Scientist: The target is the RNA polymerase sigma factor 70 region 4 type 2 domain-containing protein from Micromonospora globispora.

Target sequence: MTYEEALDLLPVRYAQALHLRRLGCDEQAIAAELAVEPAAVGPMLQLAEAKLARLLAEPAEVAPSEGRGLQSPPEV

Starting nanobody, numbered sequentially: EVQLVESGGGLVQAGGSLRLFCAASGFTSGDDSRAWLRQAPGKRREWVALINPGGRTSYADSVKDRFTISRDNAKNTVSLQMNSLKPEDTAIYFCARLLGTEPPLWGQGTQVTVSS

Folding the sequences together gives this model.
């Protein structure tokens, strides 16, 4: 899975935080844009980066064929 | 190497519309994310809009419902339609390209001035 595809699988706020960081926005700017406390931005980015790294490390491993519950119907 | 060149900036009256373009030179790429940011005098650079490779868009709250980002992968261009412009939209507008872990690529910026 590509980097941009992995970002699209994250919750919107986490993906947005990473995009803003990639664009050079500092934590204060990210906090203002996402309407969160500046102190929350670091933990949000850490979680977002960890989720992203995990997705990128699983290139073709196992679709969760058995656990199809939460991901199957993203929106209709 | 890819260069980004913004165009379409200028002076517009409040309530008016303006369309910015960001052209990439070199080659066409559909695997990137593109963004617009802006910087007003005396303020820090702020994000405006982003579009991912699949066409999913996101916007800063201050411009939501007034600005529309779009991309044309065949022409390797990104545009920003700006409607209902306000004096606070006055800024230098920059486009950016995000691809994987590469450093972001920036344009030189285009000035947008909205008169009251």
């Amino acid at each position: 899975m590509t980097y941009e595809e992995a970002l699209d699988l994250l919750p919107v706020r986490y993906a947005q935080a990473l995009h803003l960081r990639r664009l050079g926005c500092d934590e204060q700017a990210i906090a203002a844009e996402l309407a969160v406390e500046p102190a929350a931005v670091g933990p949000m980015l850490q979680l977002a980066e960890a989720k992203l790294a995990r997705l990128l490390a699983e290139p073709a491993e196992v679709a969760p064929s058995e656990g199809r519950g939460l991901q199957s119907p993203p929106e209709v | 190497e890819v260069q980004l060149v913004e165009s379409g900036g200028g002076l517009v009256q409040a309530g008016g519309s303006l369309r910015l373009f960001c052209a990439a030179s070199g080659f066409t790429s559909g695997d990137d994310s593109r963004a617009w940011l802006r910087q007003a005098p005396g303020k820090r650079r702020e994000w405006v809009a982003l579009i991912n490779p699949g066409g999913r868009t996101s916007y800063a709250d201050s411009v939501k419902d007034r600005f529309t980002i779009s991309r044309d992968n065949a022409k390797n261009t990104v545009s920003l339609q700006m409607n209902s412009l306000k004096p606070e939209d006055t800024a230098i507008y920059f486009c950016a390209r995000l691809l994987g872990t590469e450093p972001p690529l920036w344009g030189q910026g285009t000035q947008v001035t909205v008169s009251s």

Colleague: All structures and binding effects here are inferred by computation, not observed.

Scientist: Do phenylalanine in place of the binder's Pro53 and tyrosine in place of Ser58 make it bind more firmly?

Colleague: Yes, more firmly, by prediction, so this mutant becomes the incumbent. In CDR2, proline rested against the target's Glu4 alone, while phenylalanine also reaches Glu5 and Asp8. Ser58 only grazed the target's Gln16, whereas tyrosine covers Val12, Gln16 and His19. Both rings plausibly help by burying more helix surface.

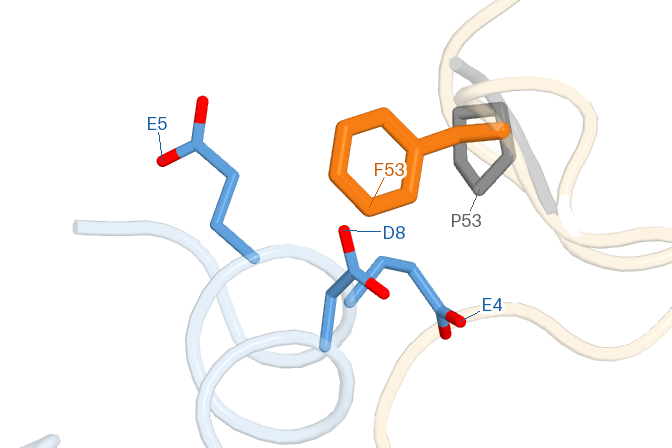
Phenylalanine in place of Pro53 near target Glu4, Glu5 and Asp8, with the old side chain gray, the new orange and the target blue. Each close-up shows one of several predicted models, with close polar atoms joined by dashes; the text goes by what most predictions agree on, which may be fewer bonds.

Scientist: Rate histidine in place of Ser33 with tryptophan in place of Pro104: helps, hurts or neutral?

Colleague: It hurts predicted binding badly. Ser33, in CDR1, hydrogen-bonded to the target's Glu4, and Pro104, in CDR3, brushed its Arg22. The mutant has no reliable placement, so contacts cannot explain the loss.

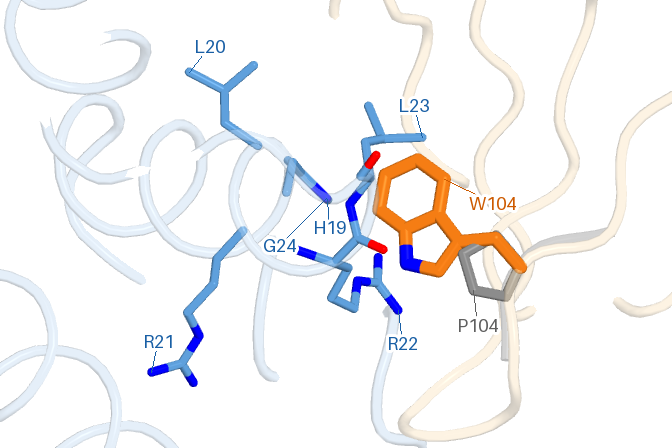
Tryptophan in place of Pro104, overlaid on the earlier pose beside target residues His19 to Gly24.

Scientist: Characterise the effect of proline in place of Phe53 with glutamate in place of Leu98.

Colleague: Unfavourable: modelled binding suffers. Proline again touches only the target's Glu4. Leu98, in CDR3, lay against the target's Arg22 and Leu23; glutamate hydrogen-bonds to His19 but leaves Leu23. Losing nonpolar contact at either site could be responsible.

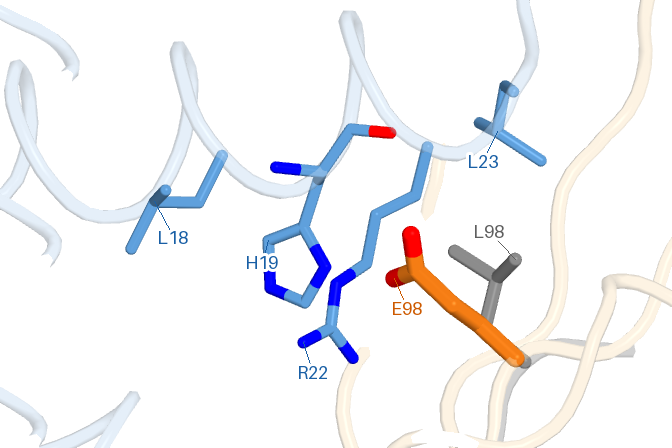
Glutamate in place of Leu98, with target Leu18, His19, Arg22 and Leu23.

Scientist: Judge glutamine in place of Asn52 with asparagine in place of Tyr59. Does binding drop?

Colleague: No, it is predicted to climb, and both replacements enter the incumbent. The longer Gln52 keeps the hydrogen bond to the target's Asp8 and adds one to His19. Asn59 skims the target's Glu33, where tyrosine had no lasting contact. The binder's Gly54 backbone now bonds to Asp8, and its Arg56 trades a salt bridge with Asp8 for bonds to the backbone of Asp8 and Leu10. This wider CDR2 network may explain the gain.

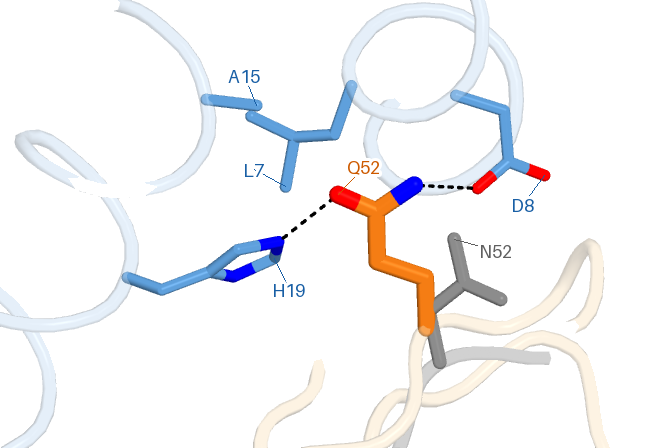
Glutamine in place of Asn52, with target Leu7, Asp8, Ala15 and His19.

Scientist: I'm curious whether tyrosine in place of Ser33 and arginine in place of Thr101 give a firmer hold than the incumbent's.

Colleague: No, the predicted hold is far weaker. Tyrosine exchanges the bond to the target's Glu4 for one to Asp8, and presses against Glu4, Leu7 and His19. Arg101 keeps threonine's contact with the target's Tyr3 and adds a salt bridge to Glu49. But the binder's Gln52 loses His19, and Phe53 loses Glu4 and Glu5, so the added bulk may displace CDR2.

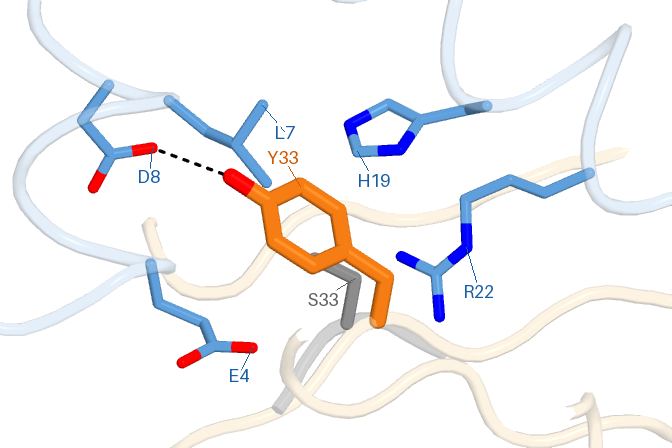
Tyrosine in place of Ser33, with target Glu4, Leu7, Asp8, His19 and Arg22.

Scientist: How would you rate arginine in place of Gly54 with leucine in place of Gly100?

Colleague: It hurts, in the prediction. Arg54 replaces a backbone bond to the target's Asp8 with salt bridges to Glu5 and Asp8. Leu100 meets the target's Tyr3 but forfeits glycine's backbone bonds to Glu4 and Arg22. Matching the target's charge apparently doesn't make up for the lost bonds.

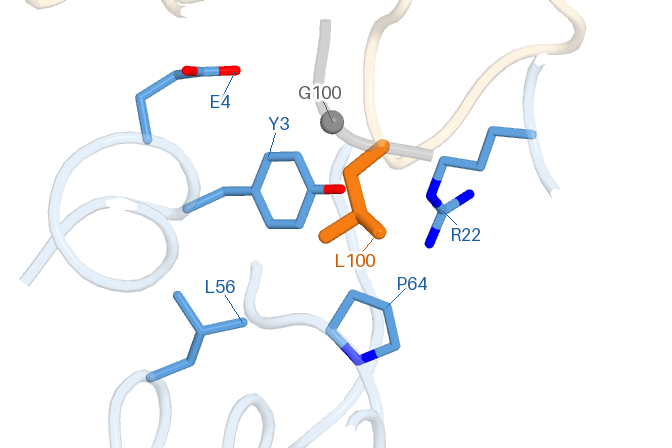
Leucine in place of Gly100, with target Tyr3, Glu4, Arg22, Leu56 and Pro64.

Scientist: Characterise phenylalanine in place of Arg56 with leucine in place of Ala96.

Colleague: Very unfavourable: computed binding suffers, and the nanobody docks differently. Arg56 lay against the target's Val12 and bonded to its backbone, which a phenyl ring cannot do. Phe56 merely brushes the target's Arg54. Ala96 was near the target's Leu23, but leucine sits against Ala40 and Pro43. Either replacement might have unsettled the pose.

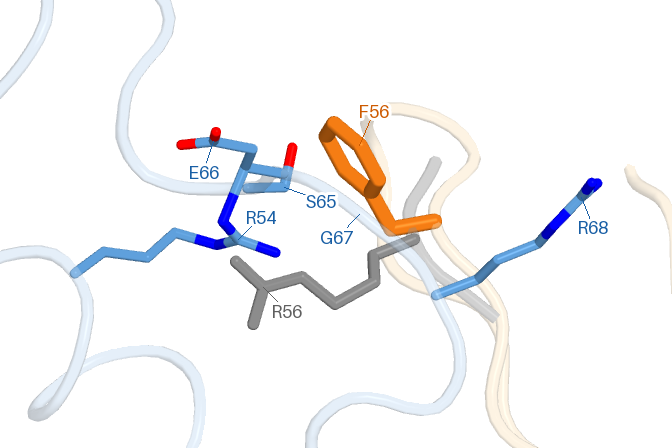
Phenylalanine in place of Arg56, with the old binder overlaid on the new pose near target Arg54 and Ser65 to Arg68.

Scientist: Does binding drop with aspartate in place of Ser33 and arginine in place of Tyr58?

Colleague: No, it is predicted to hold roughly steady, and the incumbent stays. Asp33 bonds to the target's His19 instead of Glu4, whose negative charge it now faces. Arg58 turns tyrosine's packing on the target's Gln16 and His19 into hydrogen bonds to both, and lies along Val12. That may offset the binder's Gln52 and Gly54 losing their bonds.

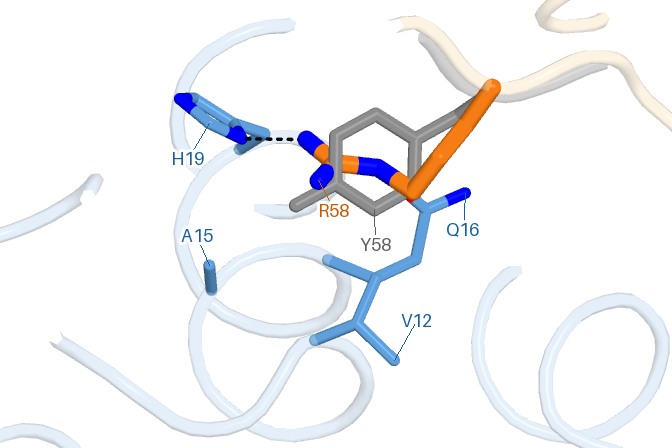
Arginine in place of Tyr58, with target Val12, Ala15, Gln16 and His19.

Scientist: Is the hold any firmer with aspartate in place of Ser33 and leucine in place of Tyr58?

Colleague: No, it is modelled as much weaker. Asp33 again bonds to the target's His19 and Gln52 again loses its bonds, but Leu58 touches only Gln16. Since this mutant differs from the previous one only at position 58, arginine's reach and polar tip appear to serve far better than leucine in this setting.

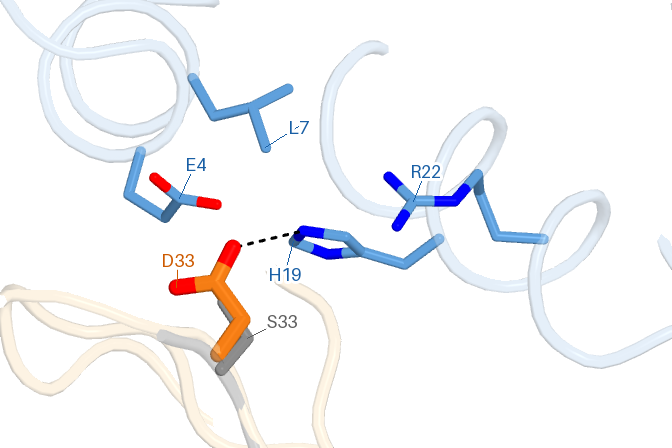
Aspartate in place of Ser33, with target Glu4, Leu7, His19 and Arg22.

Scientist: Rate tyrosine in place of Arg56 with tryptophan in place of Gly100.

Colleague: It hurts predicted binding severely. Tyr56 retains the target's Val12 but neither backbone bond. Trp100 rests against the target's Tyr3 and Leu52, keeping the bond to Glu4 but losing Arg22. The new aromatic contact seems a poor trade for those anchors.

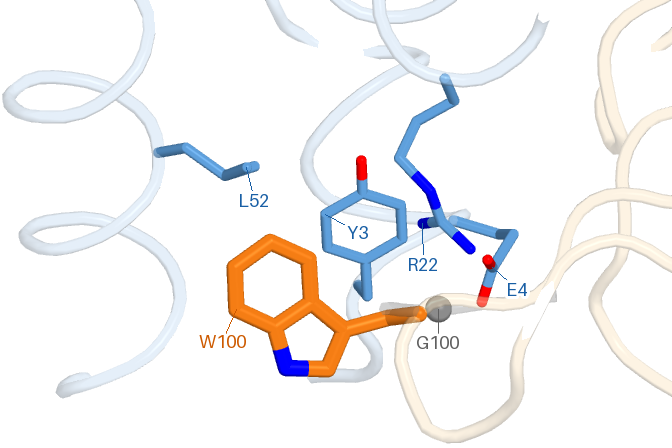
Tryptophan in place of Gly100, with target Tyr3, Glu4, Arg22 and Leu52.

Scientist: What is the effect of leucine in place of Gln52 with tyrosine in place of Phe53?

Colleague: Strongly unfavourable: expected binding suffers. Leucine touches the target's His19 but cannot reproduce glutamine's hydrogen bonds to it and Asp8. Tyr53 keeps Glu4 while losing Glu5 and Asp8. The binder's Ser33 and Gly54 also lose their bonds, suggesting that the surrounding polar network unravels.

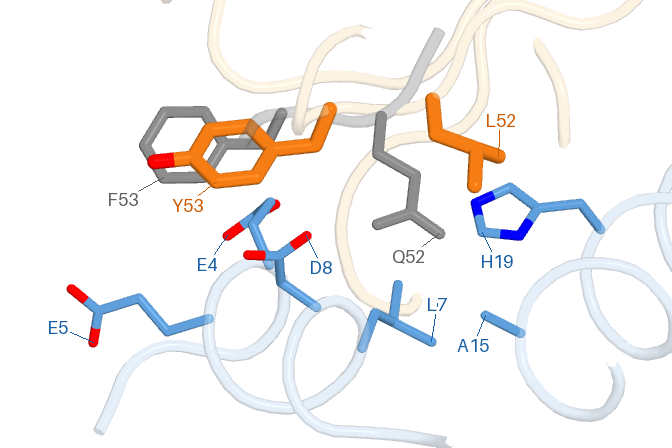
Leucine in place of Gln52 and tyrosine in place of Phe53, with target Glu4, Glu5, Leu7, Asp8, Ala15 and His19.

Scientist: Judge aspartate in place of Asn59 with isoleucine in place of Gly100. Does binding fall?

Colleague: Yes, it is predicted to fall. Position 59 stays peripheral, skimming the target's Glu33 and now Gln16. Ile100, like leucine there, gains the target's Tyr3 but loses both backbone bonds. A branched side chain may keep the loop from approaching as glycine does.

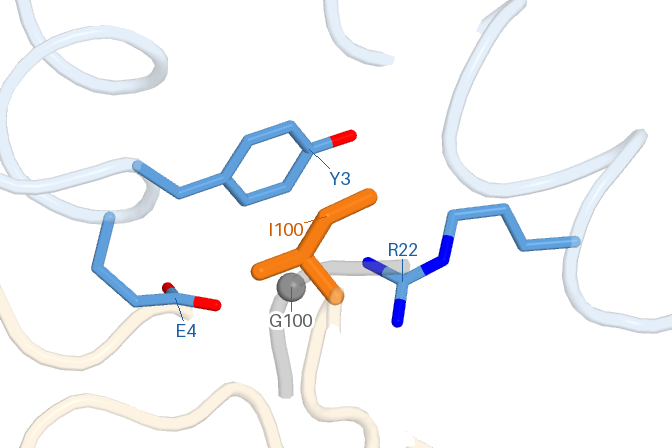
Isoleucine in place of Gly100, with target Tyr3, Glu4 and Arg22.

Scientist: Would valine in place of Phe53 and serine in place of Gly100 bind more firmly?

Colleague: No, about as firmly, by prediction, so neither is kept. Valine holds only the target's Glu4, giving up Glu5 and Asp8. Serine adds contact with Tyr3 while preserving both backbone bonds. Position 100 seems to accept a small side chain, and Phe53's extra reach may be dispensable.

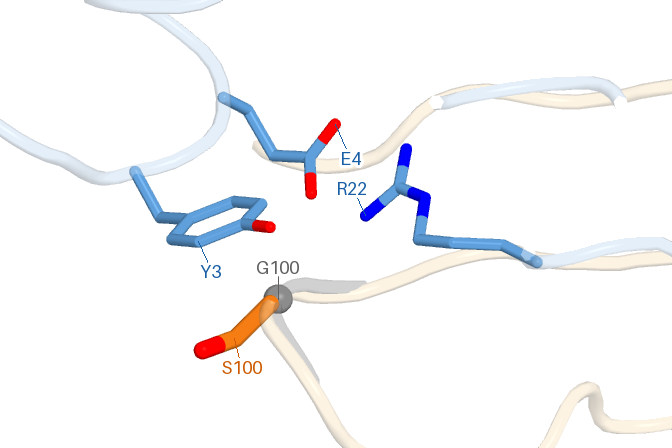
Serine in place of Gly100, with target Tyr3, Glu4 and Arg22.

Scientist: Serine in place of Gln52 with methionine in place of Asn59: helps, hurts or neutral?

Colleague: It helps predicted binding, making this the new incumbent. Ser52 keeps the bond to the target's Asp8 but drops His19, and Met59 only grazes Glu33, as asparagine did. The binder's Trp47 gains the target's Leu23, and Arg56 settles against Asp8 as Phe53 leaves it. These small shifts don't clearly explain the gain.

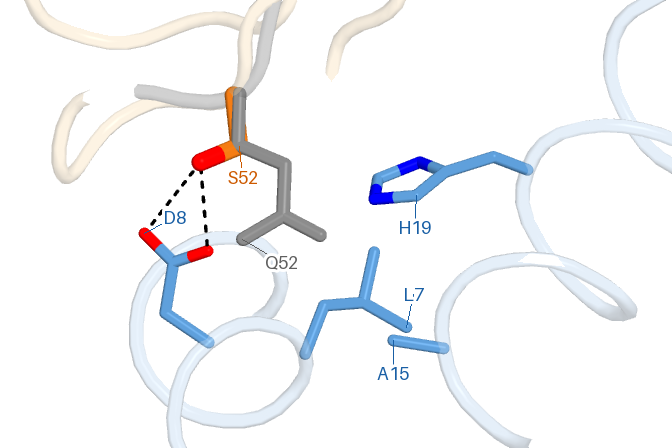
Serine in place of Gln52, with target Leu7, Asp8, Ala15 and His19.

Scientist: Characterise glutamate in place of Ser33 with valine in place of Leu50.

Colleague: Unfavourable: modelled binding suffers. The binder's new glutamate forms a salt bridge with the target's Arg22, but puts a like charge beside Glu4, where serine made a hydrogen bond. Val50, in CDR2, still touches the target's His19, while the binder's Trp47 slips from Leu23 to Cys25. Repulsion or altered packing could be the cause.

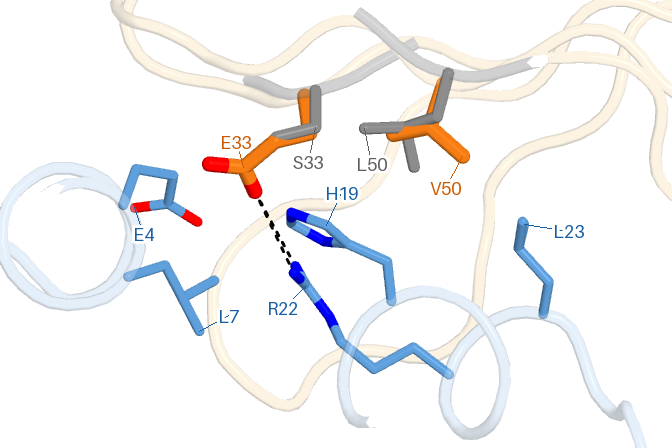
Glutamate in place of Ser33 and valine in place of Leu50, with target Glu4, Leu7, His19, Arg22 and Leu23.

Scientist: Does binding drop with asparagine in place of Gly30 and alanine in place of Ser33?

Colleague: No, it holds about steady in the prediction, and the incumbent stays. Position 30, in CDR1, makes no lasting contact either way. Ala33 loses the bond to the target's Glu4 and only brushes Glu4, His19 and Arg22, so smallness may matter more here than the hydroxyl.

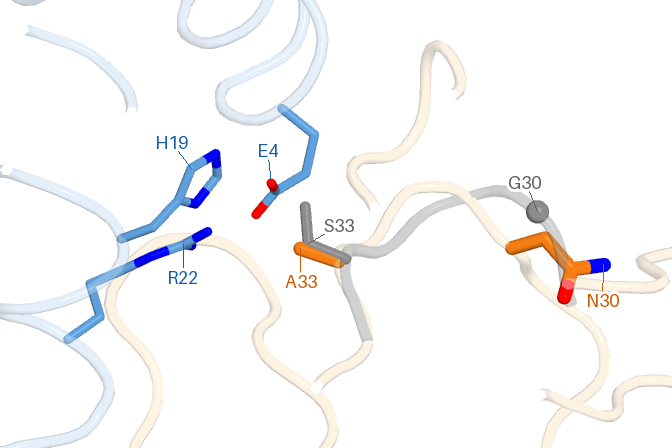
Alanine in place of Ser33 and asparagine in place of Gly30, with target Glu4, His19 and Arg22.

Scientist: Which design comes out best?

Colleague: The one carrying Ser52, Phe53, Tyr58 and Met59. It is predicted to bind far better than the start, with moderate confidence in its interface.

Final sequence: EVQLVESGGGLVQAGGSLRLFCAASGFTSGDDSRAWLRQAPGKRREWVALISFGGRTYMADSVKDRFTISRDNAKNTVSLQMNSLKPEDTAIYFCARLLGTEPPLWGQGTQVTVSS

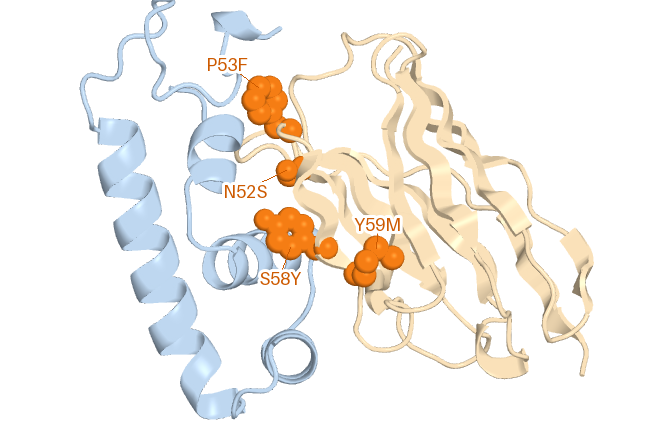
The final complex, target pale blue and binder pale orange, with side chains that differ from the start as orange spheres.

Scientist: What does this target want from a binder?

Colleague: The predictions favour a CDR2 that combines hydrogen bonds with broad contact. That means a polar residue at 52 and the Gly54 backbone facing the target's Asp8, and Arg56 bonding to the backbone of its Leu10. Phe53, or perhaps valine, covers the target's Glu4, while tyrosine or possibly arginine at 58 spans Val12, Gln16 and His19.

The binder's Ala35, Leu37, Trp47 and Leu98 form a nonpolar patch around the target's Leu23, with Leu50 against His19 and Arg44 pairing with Asp26. Small residues suit binder positions 33 and 100, the latter bonding through its backbone to the target's Glu4 and Arg22.

The predictions argue against bulk at 33 or 100, aromatics at 56, leucine at 52 or 58, and glutamate at 98. Because the replacements came in pairs, most of these single-position preferences remain inferences.